This site asks a small helical binder to solve two problems at once. Much of the target's surface here is basic, studded with arginine and lysine that call for acidic or polar partners. Between those charges lie greasy patches that reward snug nonpolar packing, and a cluster of aspartates that favors the opposite charge. The target is an ACP phosphodiesterase from Lewinellaceae, and the binder is a three-helix miniprotein of 63 residues. Everything below is computed, not measured: a model predicts each interface and scores how binding should change.

Target sequence: MNFLAHMLLSCESDTLVTGNFLGDLLRNSEIAALPEPVQIGVQLHRKIDMFTDSHPRVKQSSRLLYDRHGKYAPVLVDVYYDFFLSRHWSRFHPESLEEFSEKIYQQLLAFLDVMPERTQRQLKAMIEDDWLMNYATYDGMETTIRRMSRRVSKPVQLQGAVESLKLFEPRLEADFLAFFPEIMEYVRRECAC

Starting binder sequence: MDEDERKDYEELKQDALDYLEDLEENDDDDDLIDDVRELLEVAKEKKGNVSAIRQIFIIIFSS

In the starting model, binder helix 1 lies along target K71, Y72 and S153, helix 2 along target R27, R118 and R121, and helix 3 fills the middle, between target D24, V75 and M148.

## Variant 1: E38P + F61W + S63G

Binder E38, in helix 2, forms salt bridges with target R27 and R118. F61, near the end of helix 3, lies against target M148, R151 and V152, and S63, in the tail, bonds to R151 through its backbone. With all three mutations, the variant ranks far worse than the starting design, which stays the best design so far. P38 keeps only its packing against R118, W61 holds the same three neighbors as F61, and G63 makes little contact with R151. Proline's tendency to disrupt helices is a likely contributor, but the three effects cannot be separated.

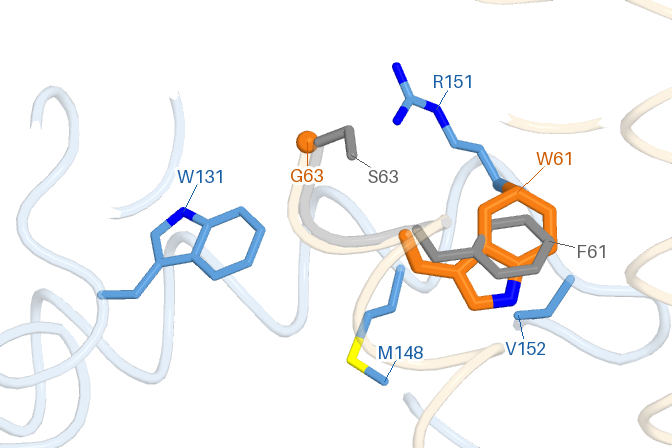
F61W and S63G beside target W131, M148, R151 and V152, with old side chains gray, new ones orange and target residues blue. Only one of the repeated predictions is pictured each time, with dashes for its possible hydrogen bonds; the discussion ignores those that don't recur across predictions.

## Variant 2: D35W + F61M

Binder D35, in helix 2, packs against target R118 and forms a salt bridge with R121. F61 again starts against M148, R151 and V152. This pair is strongly disfavored by the calculation, and the starting design is kept. The model finds no reliable placement for the variant, so its contacts cannot be read and they offer no explanation for the result.

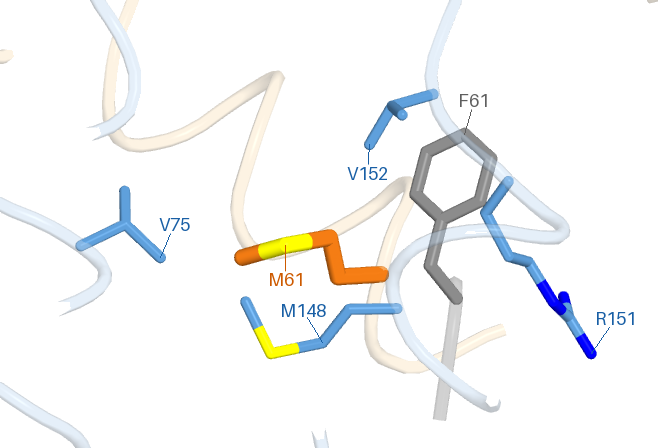
F61M near target V75, M148, R151 and V152.

## Variant 3: D35W + Q55H + F61M

The same two mutations return with a third. Binder Q55, in helix 3, hydrogen-bonds to target H45 and to the backbone of D24, and packs on L25. This variant scores above the starting design, and all three mutations are carried forward. H55 now hydrogen-bonds to target D24 and D78 and to the backbone of M1. W35 packs on R118 and bonds to its backbone, while M61 keeps F61's neighbors and adds a backbone hydrogen bond to R151. Only Q55H separates this variant from the previous one, so it makes the difference in this setting. Histidine, polar and able to carry positive charge, plausibly suits the aspartates.

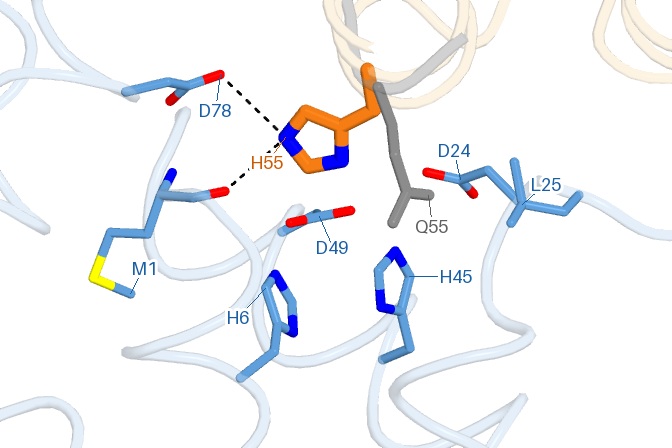
Q55H among target M1, H6, D24, L25, H45, D49 and D78.

## Variant 4: L12E + E38D + F57L

In the best design so far, binder L12 (helix 1) packs on target Y72 and V75. F57 (helix 3) covers those two plus M148 and V152, and E38 now only packs on R118. The variant is much less likely to bind, by the model, and is dropped. D38 forms salt bridges with R27 and R118, yet E12 makes only slight contact with K71, and L57 has no steady partner. The likely cost is lost nonpolar packing around Y72 and V75, though L12E and F57L cannot be told apart.

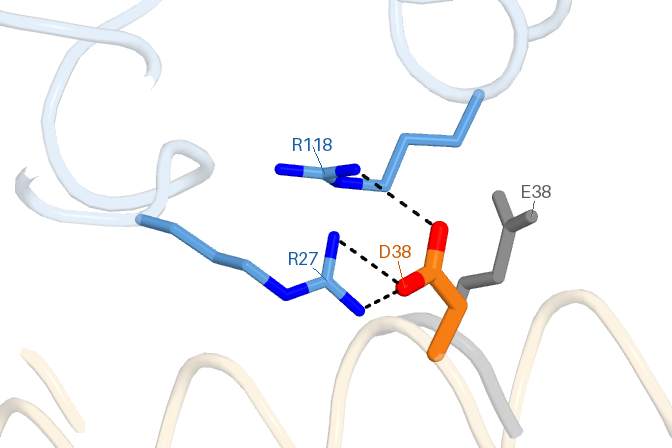
E38D facing target R27 and R118.

## Variant 5: I60A + S62L

Both residues sit late in binder helix 3. I60 bonds to target R151 through its backbone; S62 does the same with R147 and also packs on M148. Changing them together ranks the design far worse, and the best design so far stands. L62 keeps the R147 bond and gains packing on W131 and T144, but A60 has no steady contact and S63 loses its backbone bond to R151. Leucine's extra bulk may disturb this end of the helix; the added contacts alone would not have predicted the drop.

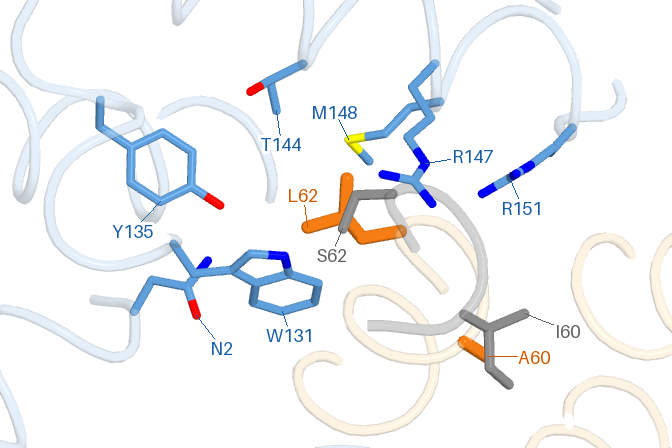
I60A and S62L near target N2, W131, Y135, T144, R147, M148 and R151.

## Variant 6: L12F + D15A + Y19M

All three lie in binder helix 1. L12 packs on target Y72 and V75. D15 forms a salt bridge with K71 and hydrogen bonds with Y72 and S153, including the S153 backbone. Y19 packs on and hydrogen-bonds to R151. The model scores this variant far below the best design so far, which is unchanged. F12 and A15 now merely pack on K71, while M19 moves to M148 and V152. Alanine cannot replace aspartate's charge or hydrogen bonds, a probable part of the loss, with the other two mutations also in play.

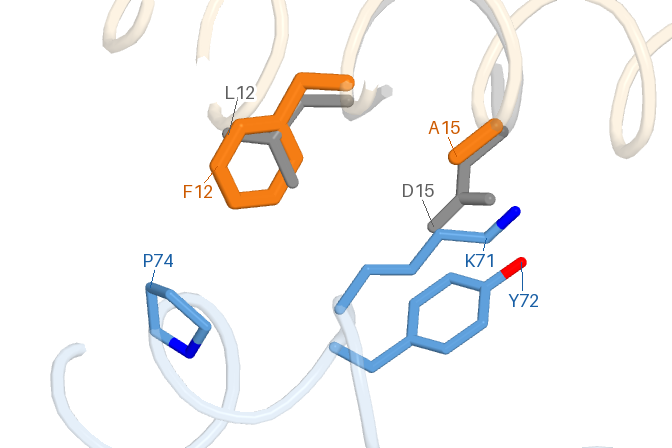
L12F and D15A by target K71, Y72 and P74, with the old binder laid onto the new pose.

## Variant 7: A52V + F57M + I60V

Here all the mutations are in binder helix 3. A52 packs on target D24, F57 on Y72, V75, M148 and V152, and I60 offers R151 a backbone hydrogen bond. The calculation disfavors the trio heavily, so none is kept. V52 still packs on D24, but M57 reaches only Y72 and V75, and V60 has little contact with R151. Losing the aromatic ring at position 57 may well matter, although the other mutations could contribute.

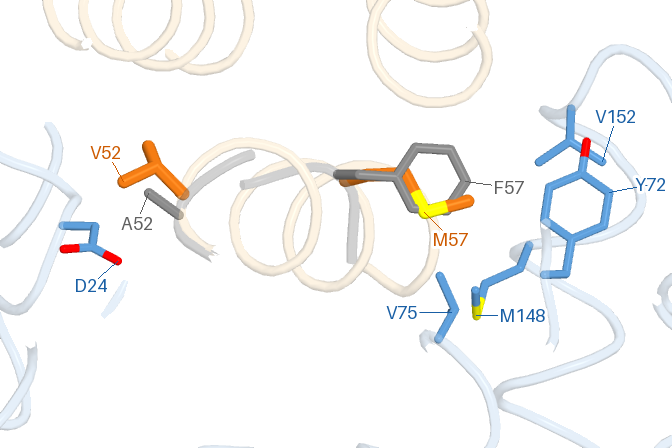
A52V and F57M near target D24, Y72, V75, M148 and V152.

## Variant 8: E38S + S62T

Binder E38 packs on target R118, and S62 combines packing on M148 with a backbone hydrogen bond to R147. Replacing both makes the design more likely to bind, by the model, and E38S and S62T join the best design so far. S38 hydrogen-bonds to R118 while still packing on it, and T62 retains both of S62's contacts. Nearby, binder D31 and D34 now form salt bridges with R121. Those new charge pairs may help, but the pair does not show which mutation matters more.

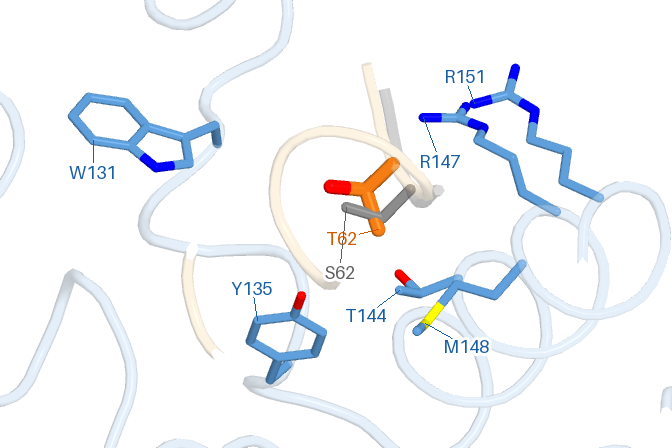
S62T near target W131, Y135, T144, R147, M148 and R151.

## Variant 9: D15E + I58Y

Binder D15 has its salt bridge with target K71 and hydrogen bonds with Y72 and S153; I58, in helix 3, packs on V75. The double mutant ranks far below the best design so far and goes no further. E15 keeps those polar contacts. Y58 leaves V75 for N2, F3, V79 and M148, while binder R54 no longer packs on D78 and H55 loses its bond to D24. Tyrosine's larger size may be displacing these neighbors, but the contacts explain the fall only in part.

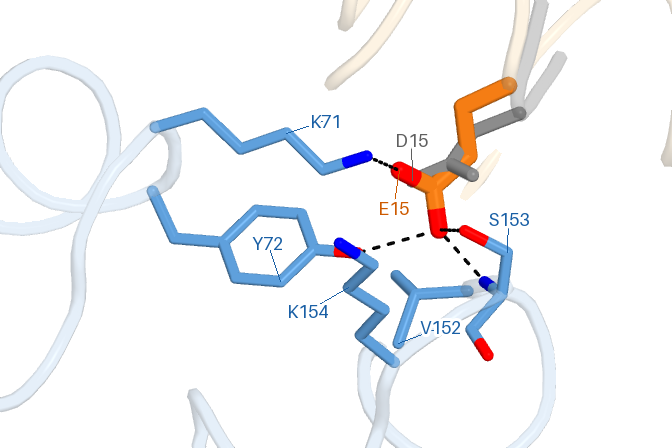
D15E near target K71, Y72, V152, S153 and K154.

## Variant 10: D31Y + K46R

In helix 2, binder D31 forms a salt bridge with target R121, and binder K46 sits near target R46, a like charge. Mutating both leaves the score about level, and the best design so far is retained. Y31 only packs on R121, and D34 loses its salt bridge there. The binder's new R46 hydrogen-bonds to target N28 and to the backbones of G23 and L26, still close to target R46. These hydrogen bonds may offset the lost charge pairs.

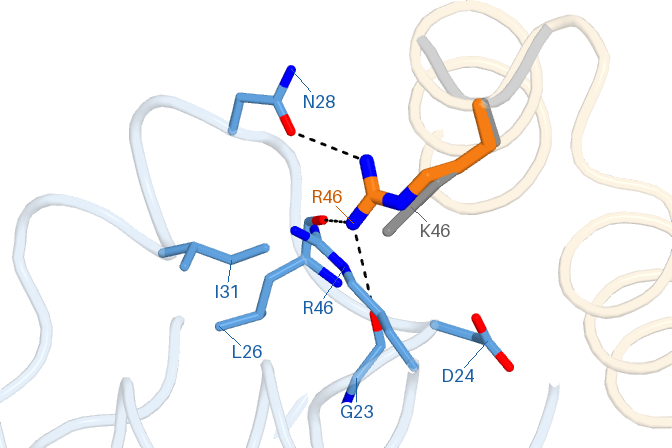
K46R in the binder near target G23, D24, L26, N28, I31 and R46.

## Variant 11: Y19R + S51A + I59L

Binder Y19 packs on and hydrogen-bonds to target R151. S51, at the start of helix 3, packs on D49 and hydrogen-bonds to D53, and I59 packs on F3 and L25. The calculation sees no real change, so the earlier residues stay. R19 still packs on R151 despite the matching charge, A51 keeps D49 but not the bond to D53, and L59 keeps F3 only. Much of the packing survives, which may be why the losses cost so little.

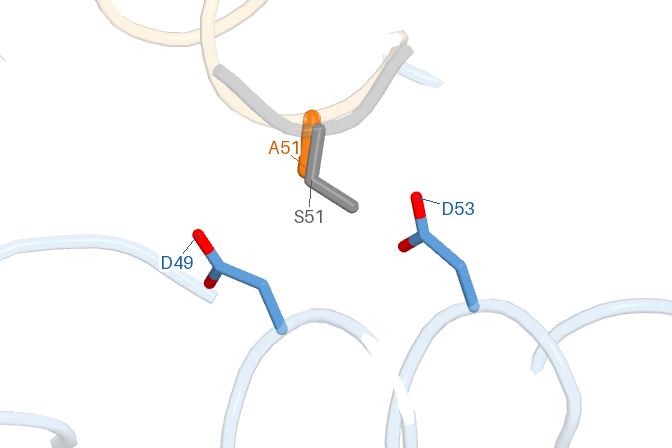
S51A beside target D49 and D53.

## Variant 12: D8E + E11Y

At the start of helix 1, binder D8 hydrogen-bonds to target Y66 and packs on K71, while E11 forms salt bridges with K71 and K154. The variant is about as likely to bind as the best design so far, by the model, and is not adopted. E8 shifts to P74. Y11 packs on K71 and Y72 and hydrogen-bonds to Q157, but D15 loses its salt bridge with K71. Aromatic packing may be making up for the missing charge pairs.

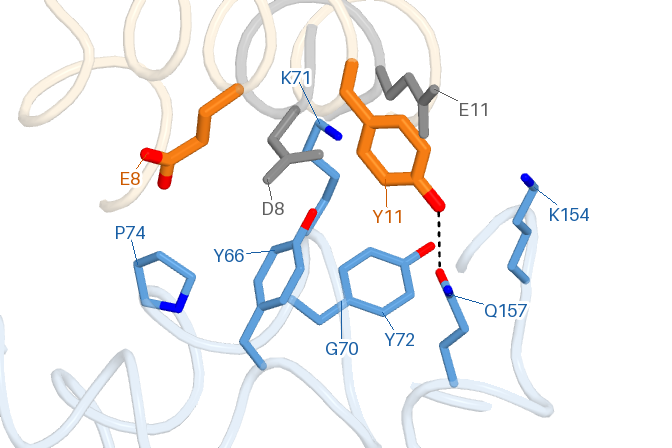
D8E and E11Y near target Y66, G70, K71, Y72, P74, K154 and Q157.

## Variant 13: W35R + F57P

Binder W35 now packs on target L25, R118, T119 and Q122, and F57 on Y72, V75, M148 and V152. With both replaced, the variant ranks far worse and the best design so far remains. No trustworthy pose emerges, so there are no new contacts to compare. An arginine set beside target R118 would meet a like charge, one plausible reason, but F57P could be equally to blame.

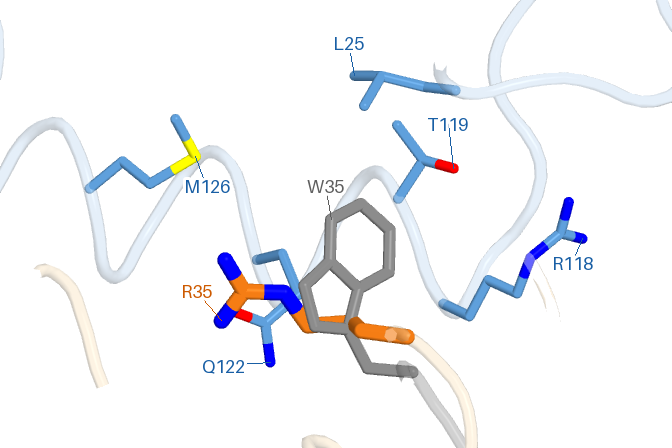
W35R laid onto the earlier design's pose, near target L25, R118, T119, Q122 and M126.

## Variant 14: Y19R + W35D + M61F

Two of these mutations restore starting residues, at positions 35 and 61. Binder Y19 contacts target R151, W35 spans L25, R118, T119 and Q122, and M61 packs on M148, R151 and V152. The score falls far below that of the best design so far, which is kept. F61 holds all of M61's contacts and R19 still packs on R151. D35 gains a salt bridge with R121, but D31 and D34 lose theirs. The smaller D35 also gives up W35's broad packing, a likely source of the drop, though not an isolated one.

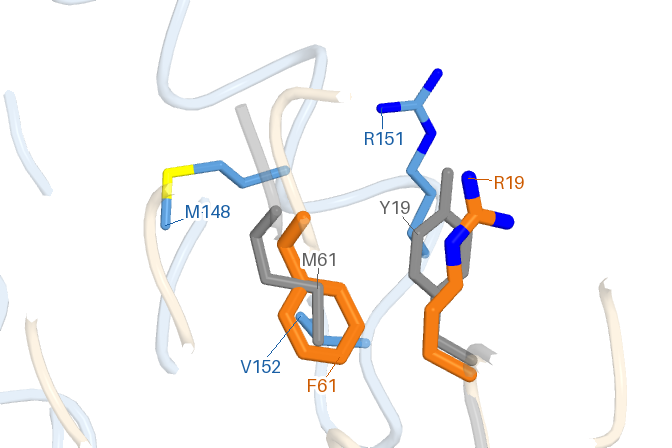
Y19R and M61F near target M148, R151 and V152.

## Variant 15: D15R + R54H

Binder D15 pairs with target K71 and bonds to Y72 and S153. R54, in helix 3, forms salt bridges with D53 and D78 and packs on P74 and V75. Swapping both is strongly disfavored by the calculation, and neither is kept. The predicted placement is too uncertain to yield contacts. R15 would put positive charge near K71, which probably hurts, but R54H may contribute too.

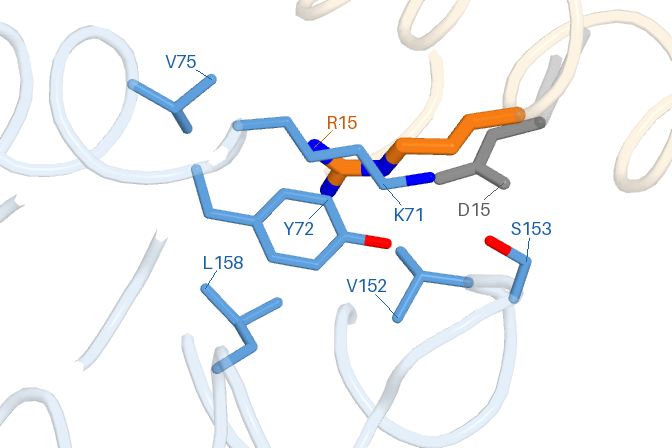
D15R laid onto the earlier design's pose, near target K71, Y72, V75, V152, S153 and L158.

## Variant 16: V50A + S51A

At the start of helix 3, binder V50 makes only slight contact with target D53, while S51 packs on D49 and hydrogen-bonds to D53. Trimming both to alanine scores about the same, and the best design so far is not replaced. A50 has no steady partner, and A51 keeps only its packing on D49. Since V50 touched so little, shortening it probably gives up little.

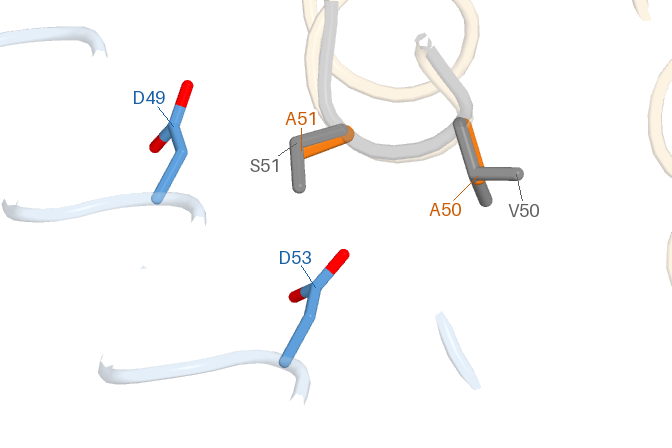
V50A and S51A beside target D49 and D53.

## The final design

The overall best is the design from variant 8, which carries D35W, E38S, Q55H, F61M and S62T. It ranks better than the start, with a confidently predicted interface.

Final binder sequence: MDEDERKDYEELKQDALDYLEDLEENDDDDDLIDWVRSLLEVAKEKKGNVSAIRHIFIIIMTS

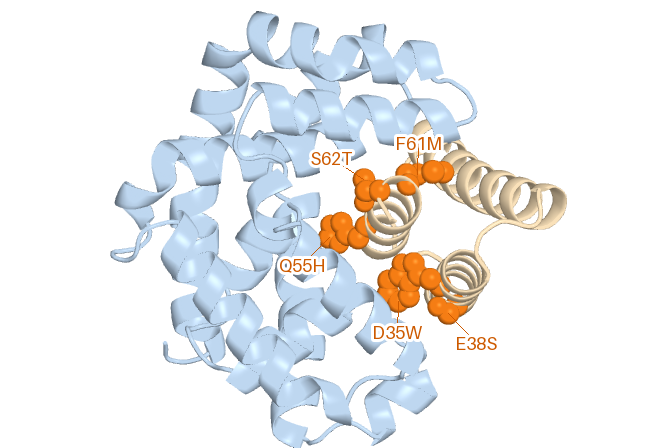
The whole final complex, with the target pale blue, the binder pale orange and the side chains that differ from the start as orange spheres.

## What this target wants from a binder

The predictions favor a nonpolar core facing target Y72, V75, M148 and V152. Binder F57 is its center: leucine, methionine and proline there all appear in much worse variants, always alongside other mutations. L12 and I58 are also best left nonpolar and close to their present size.

Beside target K71 and S153, the predictions favor aspartate at position 15; alanine, glutamate and arginine all came with large drops, again in combinations. Near target D53 and D78, keeping R54 looks prudent. H55 has the clearest support, since adding it rescued an otherwise failing pair.

Along target R118 and R121, the favored mix is a broad aromatic at 35, a small polar residue at 38 and acids nearby. Aspartate at 38 did not help in its one combination, so more negative charge is not automatically better. Near the end of helix 3, M61 and T62 fit the best design, while leucine at 62 came with a large loss.

Positions 8, 11, 31, 46, 50, 51 and 59 tolerated the changes tried, without evident gain. What to avoid is proline within the helices, positive charge facing the target's arginines and lysines at 15 or 35, and extra bulk where the fit is already close.